# Editing an antibody against ribosomal protein uS5

A surface that mixes charged loops with hydrophobic patches poses a chemical problem. Charged groups need partners if they are to give up their water, while nonpolar groups need close-fitting cover. The site on bacterial small ribosomal subunit protein uS5 was such a surface, with lysine- and arginine-rich loops beside strands and helices bearing leucine, valine and isoleucine. The binder was an antibody Fv.

All structures and binding outcomes here came from prediction, and none from measurement.

Target sequence: MRRMIRKNTRIKDEFDSKLLDLARVSHTRAGGKKIRFRAVMVIGNKKGKVGVASASGLDVAAAIGKATRLAKKKAIEVPTINETIPHEVFAKFSSAKVLLKPQKKGRGLVAGGTVRVICSLAGIKNISSKVLGTTRNKLNNAMAVIKALKQLKTRN

Starting design: VH: DVQLVESGGGLVQPGGSRKLSCSASGFYIIIRRMHWVRQAPEKGLEWVAYIDQGDNEKYYADTVKGRFTISRDDPKNTLFLQMTSLRSEDTAMYYCVREYMELFDEDGNFWGQGTTLTVSS VL: DIVMTQATSSVPVTPGESVSISCRSSKSVVSSTGENKLYWFLQRPGQSPQLLIYRASNRASGVPDRFSGSGSGTAFTLTISRLEAEDVGVYYCMQNLYVSLTFGAGTKLELK

Folding the sequences together gives this model.
């Protein structure tokens, strides 16, 4: 019989999460407005794995829980070298545009907002960015960052 | 402002049951690891249980496994500790604790003021 | 299970002196990212514990610079320079690498 395991002696799962955006959303339907919540979550293990997802729910906790589960499922592996990305990458998602540039050890995260959150949770310690679009949509900016990180290739 | 307020302690007979509550404000408990930590009179700190962020994974100290259940009501932003088969050794101050998030939380851990459970005939 | 050992249970102190408190773990508390998951708390009489040091050597927000942490792997030290009367209380180390969080038994600082 397989023993039911409480895993008190194993190392914790090192995933952390951050609520990037939370919005109340109304939908106009026959019979009036319906209120829902939309959450954007970022999750990461600080060792190259990071995910972003959006989800809606009837309450804040439902939206957050669903977005967290989706972000874990969608998580990507980001190659790093010397605590930075291997090369410069650019990506566009809807009207969001982002340029990511490797930086020398010690320069830190020269990035703001959405880029900083995603790179921190991915474990990227040295990077700079330029947000080239004018949108303030946090999900679109996050998806542009994820799309850029997906383009990274290791040498050889 | 972050605040954690425990309630539900008091006097209970051995073998009895009690449910502790922790009302949280200033953040959503579903996105944080939340713990119960206890301290018997004039003794040190003992971790009791935690519930993981985003999902319902739950972990218990061996001393309470099978008797205590941690849970949360996410819409009410409230953490619970359901205790059964209480023993005199369970007499303690019970603290609700939000685990420190190392990347983004500059204010450190947050501990409630605690609620006292006394298991005595 | 991982055991956290604070060998000294009580230290009489005088304001102005420096004091060090030791903590040992029965297993390494180093994470896969190379970080020491070792934390120091102070519990003043009648109060909840407060975080002093995270990841072995980093002061939590609002903690005076007279508190410093050092060590790695399995051996750690909290040092208080120029001790003040308000620093009395019980100091706990804690590891947060393993699922089962464990505290040391505490080291009490008392005025002479």

Residues are numbered sequentially along each chain, not by an antibody numbering scheme. Each step edited the best design so far and was compared with it.

## Step 1: heavy-chain F104Y and light-chain S32L

This pair was predicted to be harmful and was dropped. In CDR-H3, F104 had rested against target K18 and the helix residues V117, S120 and L121. Tyrosine kept K18 and hydrogen-bonded to the backbone of target S17, but left the helix. In CDR-L1, L32 lay against target K47, where serine had made a backbone hydrogen bond. Either exchange could have been responsible.

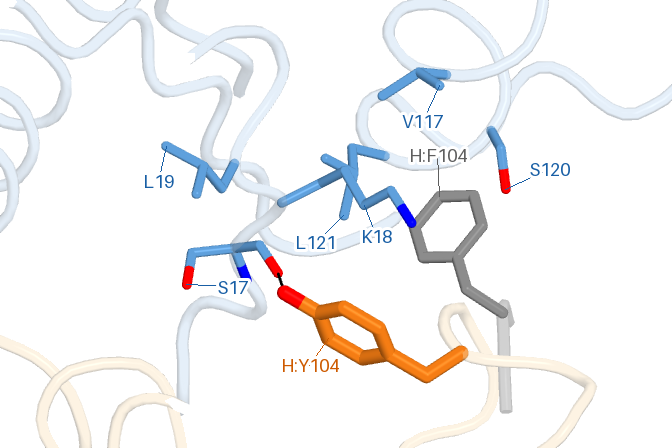
Heavy-chain F104Y near target K18, V117, S120 and L121, with the old side chain gray, the new one orange and target residues blue. Here and below, any dashes link polar atoms that lie close in one sampled model; the discussion ignores those that don't recur across predictions.

## Step 2: heavy-chain M101N and light-chain T33I

Together these edits were predicted to be helpful, and both were carried forward. Position 101 in CDR-H3 stayed at the margin, grazing target D16 instead of S17. In CDR-L1, isoleucine lay against target K47, as threonine had. A lysine's carbon stem can accept a nonpolar neighbour, but such similar contacts did not explain the gain.

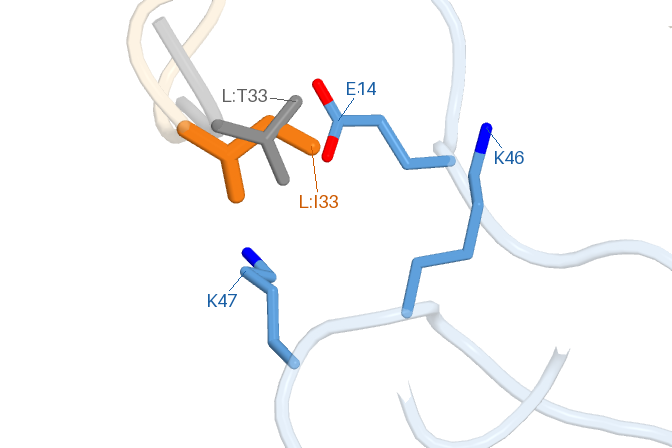
Light-chain T33I near target E14, K46 and K47.

## Step 3: heavy-chain Y50G and light-chain S100Y

The prediction for these edits was harmful, so neither was kept. Y50 in CDR-H2 had covered target K12, and glycine, lacking a side chain, made no lasting contact. In CDR-L3, Y100 pressed against target N8, which serine had only brushed. Uncovering K12 may have cost more than the new contact returned, though the edits were not separated.

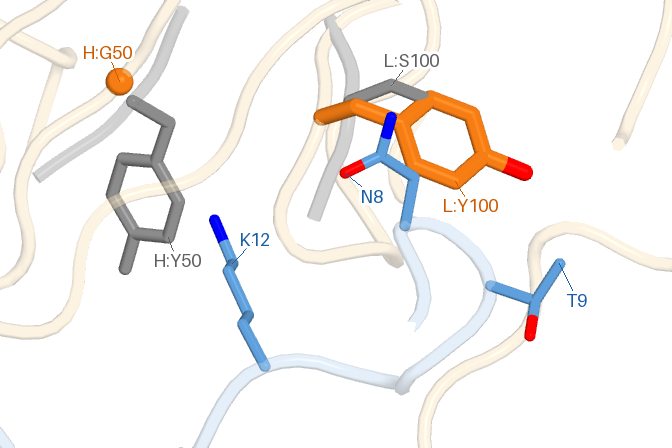
Light-chain S100Y and heavy-chain Y50G with target N8, T9 and K12.

## Step 4: heavy-chain G54V

G54V was predicted to be helpful and joined the best design so far. This CDR-H2 glycine had no persistent partner, whereas valine reached T68 on a target helix. Threonine offers a methyl group to a small hydrophobic neighbour, so valine probably filled unused space. As the only edit, it could take the credit.

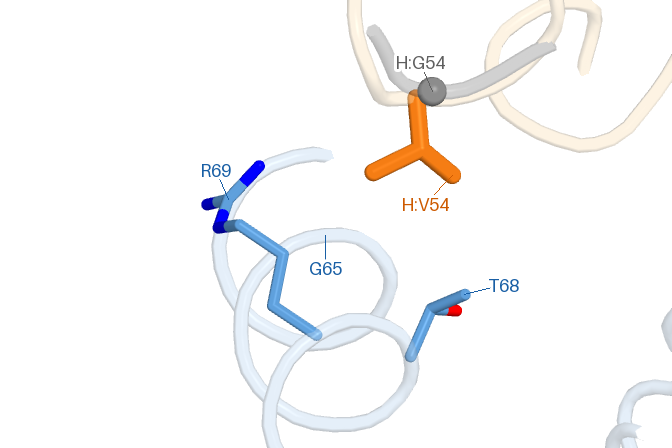
Heavy-chain G54V beside target G65, T68 and R69.

## Step 5: light-chain I33D

Predicted to be harmless but no improvement, I33D was not retained. Isoleucine by then touched both target K46 and K47, and aspartate touched only K47. An acid might seem ideal beside lysines, yet it formed no salt bridge. Light-chain E35 lost its bridge to target K46, while light-chain K37 no longer sat near that like charge, so the effects may have cancelled.

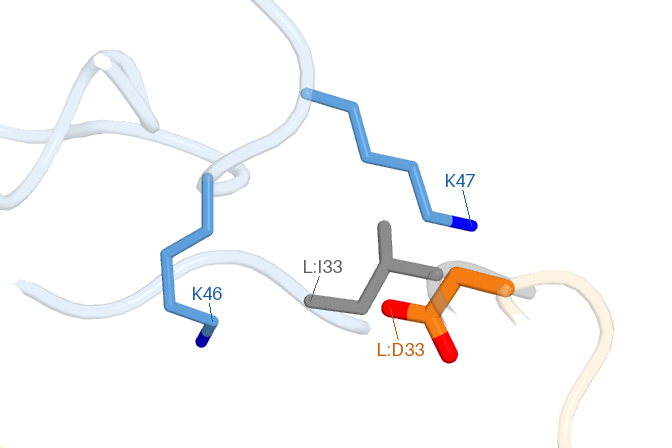
Light-chain I33D beside target K46 and K47.

## Step 6: heavy-chain F104Y and light-chain I33T

This combination came out as harmless in the prediction, and the best design so far stood. Tyrosine again held target K18 and gave up V117 and L121, this time hydrogen-bonding to the backbone of L19. Threonine kept target K47 but not K46. Heavy-chain R33 lost its bonds to the target, while heavy-chain Q53 and N101 gained hydrogen bonds to target D16, perhaps in compensation. Tyrosine at 104 was thus tolerable in this setting, which cautioned against blaming it alone for step 1.

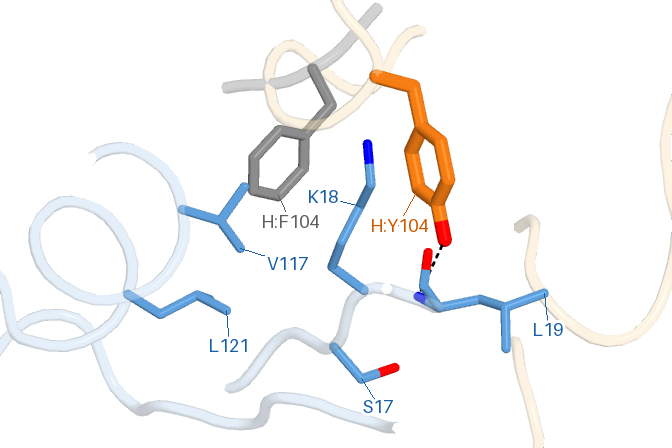
Heavy-chain F104Y with target S17, K18, L19, V117 and L121.

## Step 7: heavy-chain I31T

I31T was predicted to be neutral and was set aside. In CDR-H1, isoleucine had touched target M41 and I64, while the smaller, more polar threonine kept only I64. The M41 contact was apparently dispensable, or was offset by new hydrogen bonds elsewhere, including one from heavy-chain Q53 to target D16.

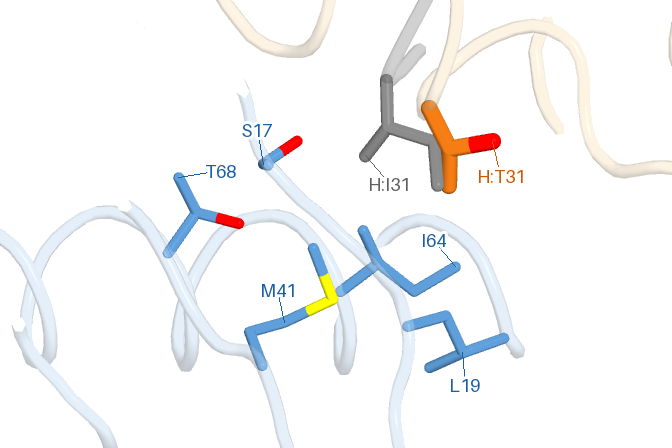
Heavy-chain I31T near target L19, M41 and I64.

## Step 8: heavy-chain R33G and Y59L

These edits were rejected, having been predicted to be harmful. R33 in CDR-H1 had hydrogen-bonded to the backbone of target D13 and F15 and formed a salt bridge with D16. Glycine offered none of this, and heavy-chain Y50 also came away from target K12. In CDR-H2, leucine skimmed target N8 and R10 much as tyrosine had. The missing arginine was the likelier cause, although it was not tested alone, and step 6 had tolerated losing its bonds when others formed.

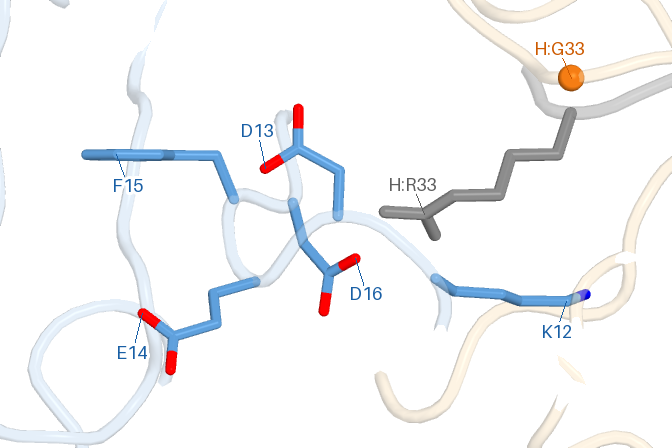
Heavy-chain R33G with the target stretch from K12 to D16.

## Step 9: heavy-chain F104I and light-chain Y98R

This pair was predicted to be very harmful and was discarded. Isoleucine at 104 retained target K18 but not V117 or L121, and neighbouring heavy-chain L103 lost target S120. In CDR-L3, Y98 had covered target T9 and I11, whereas arginine held only T9 and added positive charge near an already basic loop. Losing nonpolar cover in two regions plausibly explained the large drop, but each edit's share was unknown.

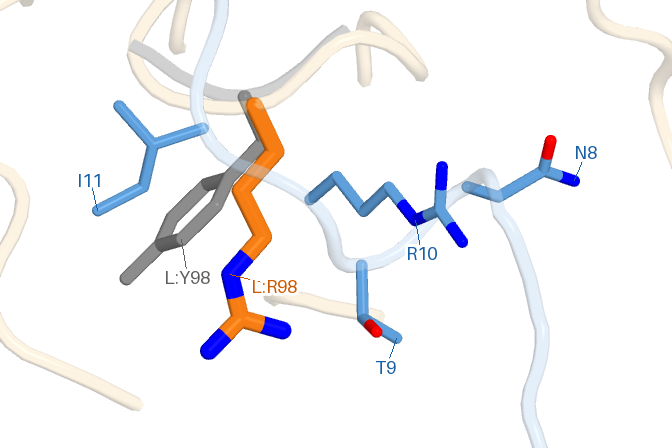
Light-chain Y98R along target N8, T9, R10 and I11.

## Step 10: heavy-chain D55E and light-chain E35W

The prediction rated this pair helpful, and both edits were adopted. In CDR-H2, aspartate had formed a salt bridge with target K72, and the longer glutamate paired with R69 instead. In CDR-L1, tryptophan replaced a salt bridge to target K46 with packing against it, a natural role for a broad ring beside lysine. Light-chain K37 ceased to crowd that positive charge. Heavy-chain R33 also gained a bridge to target D13, and light-chain S31 and I33 reached target E14. The benefit could not be assigned to one edit.

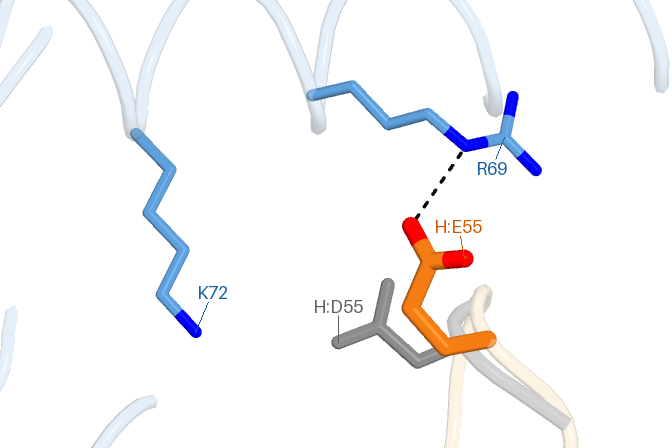
Heavy-chain D55E beside target R69 and K72.

## Step 11: heavy-chain E55N and light-chain L101F

A harmful result was predicted, and the edits were abandoned. Uncharged asparagine replaced the salt bridge to target R69 with hydrogen bonds to D13 and K72, and heavy-chain V54 moved from target T68 to F15. In CDR-L3, phenylalanine only grazed target K12, like leucine before it. This suggested that the acid helped hold CDR-H2 against the helix, though the light-chain edit may have contributed.

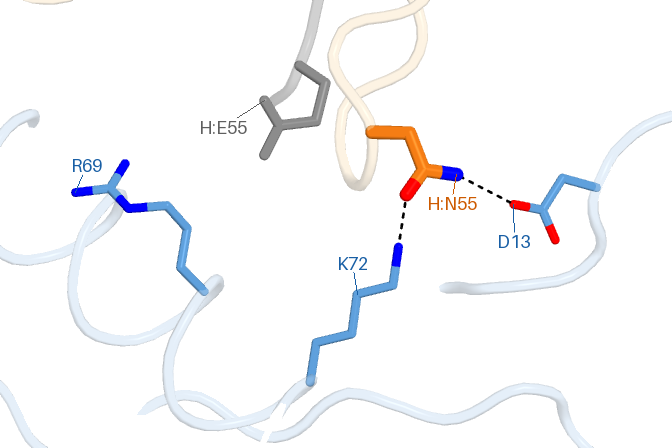
Heavy-chain E55N with target D13, R69 and K72.

## Step 12: light-chain I33L

This swap was predicted to be harmless, with no gain, so isoleucine stayed. Leucine met the same target residues, E14, K46 and K47, although light-chain S31 lost its hydrogen bond to E14. Taken with the aspartate and threonine results, this implied a permissive position.

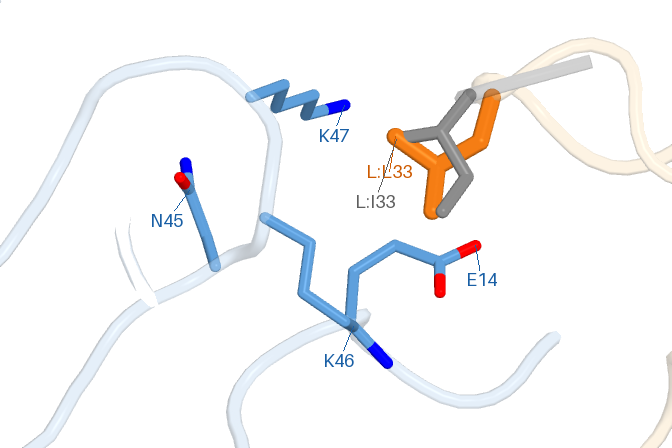
Light-chain I33L among target E14, N45, K46 and K47.

## Step 13: heavy-chain L103F

On its own, L103F was predicted to be harmful, and leucine was retained. This CDR-H3 leucine had fitted against target K46 and S120, but phenylalanine kept only K46. Light-chain S31 and I33 also lost target E14. The larger, flatter side chain probably fitted poorly and disturbed its neighbours.

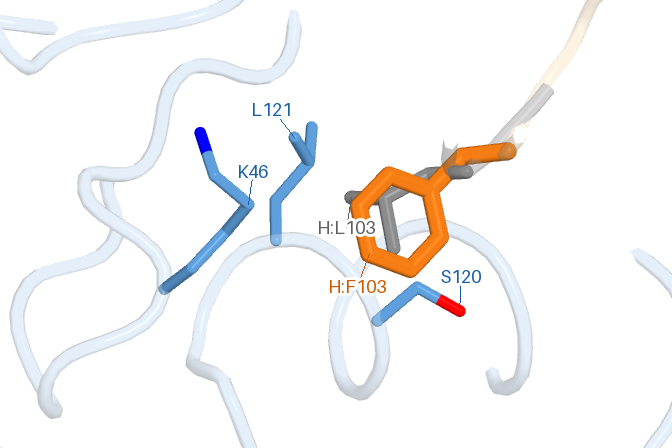
Heavy-chain L103F near target K46, S120 and L121.

## Step 14: heavy-chain Y28F and light-chain L101R

Predicted to be harmful, these edits were not kept. In CDR-H1, phenylalanine preserved tyrosine's contacts with target L19, L22, V60 and I64. In CDR-L3, arginine lost leucine's faint contact with target K12, and heavy-chain R33 lost its hold on target D13. An extra positive charge near K12 may have been unfavorable, but a role for the missing tyrosine hydroxyl could not be excluded.

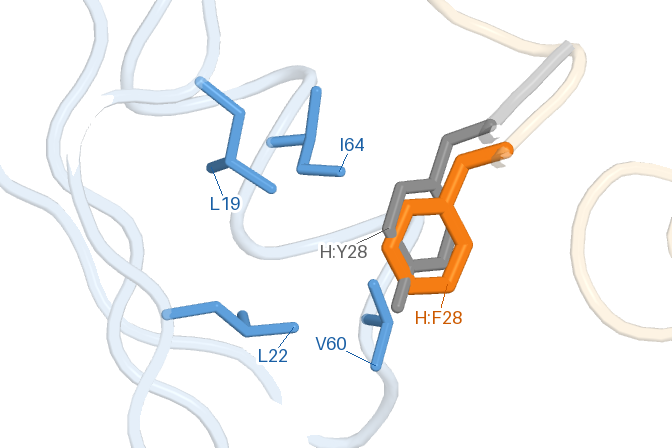
Heavy-chain Y28F against target L19, L22, V60 and I64.

## The resulting design

The best design overall came from step 10 and carried heavy-chain G54V, D55E and M101N with light-chain T33I and E35W. It was predicted to bind far better than the start, and its interface was modelled with confidence.

Final design: VH: DVQLVESGGGLVQPGGSRKLSCSASGFYIIIRRMHWVRQAPEKGLEWVAYIDQVENEKYYADTVKGRFTISRDDPKNTLFLQMTSLRSEDTAMYYCVREYNELFDEDGNFWGQGTTLTVSS VL: DIVMTQATSSVPVTPGESVSISCRSSKSVVSSIGWNKLYWFLQRPGQSPQLLIYRASNRASGVPDRFSGSGSGTAFTLTISRLEAEDVGVYYCMQNLYVSLTFGAGTKLELK

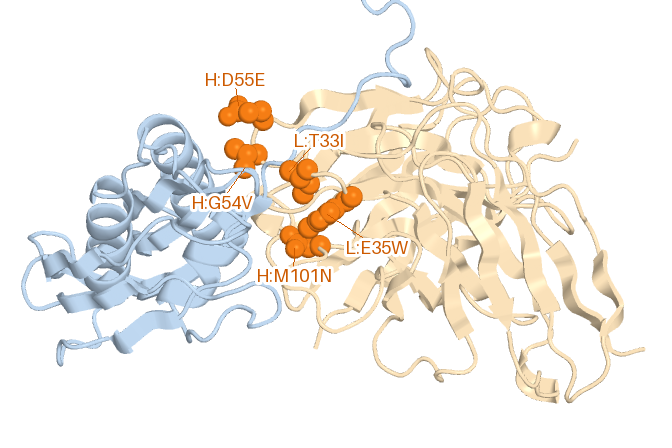
The final complex, with the target pale blue, the binder pale orange and side chains that differ from the start as orange spheres.

## What this target wants from a binder

The predictions favored nonpolar cover at several patches: heavy-chain Y28 over target L19, L22, V60 and I64, heavy-chain L103 and F104 at the target helix bearing S120, and light-chain Y98 over target T9 and I11. Single edits gave the clearest support, favoring valine over glycine at heavy-chain 54 and leucine over phenylalanine at heavy-chain 103.

The favored design also matched charges. Heavy-chain R33 met target D13 and D16, heavy-chain E55 met target R69, and heavy-chain E99 paired with target K12, which heavy-chain Y50 covered. Light-chain W35 lay against target K46, while light-chain L97 and V99 made backbone hydrogen bonds to the target loop from R10 to K12. Light-chain 33 and heavy-chain 31 tolerated the substitutions tried.

With the caution that these edits came in pairs, the predictions argued against glycine at heavy-chain 33 or 50, isoleucine at heavy-chain 104, removing the acid at heavy-chain 55, and adding arginine to CDR-L3 beside the target's basic loop.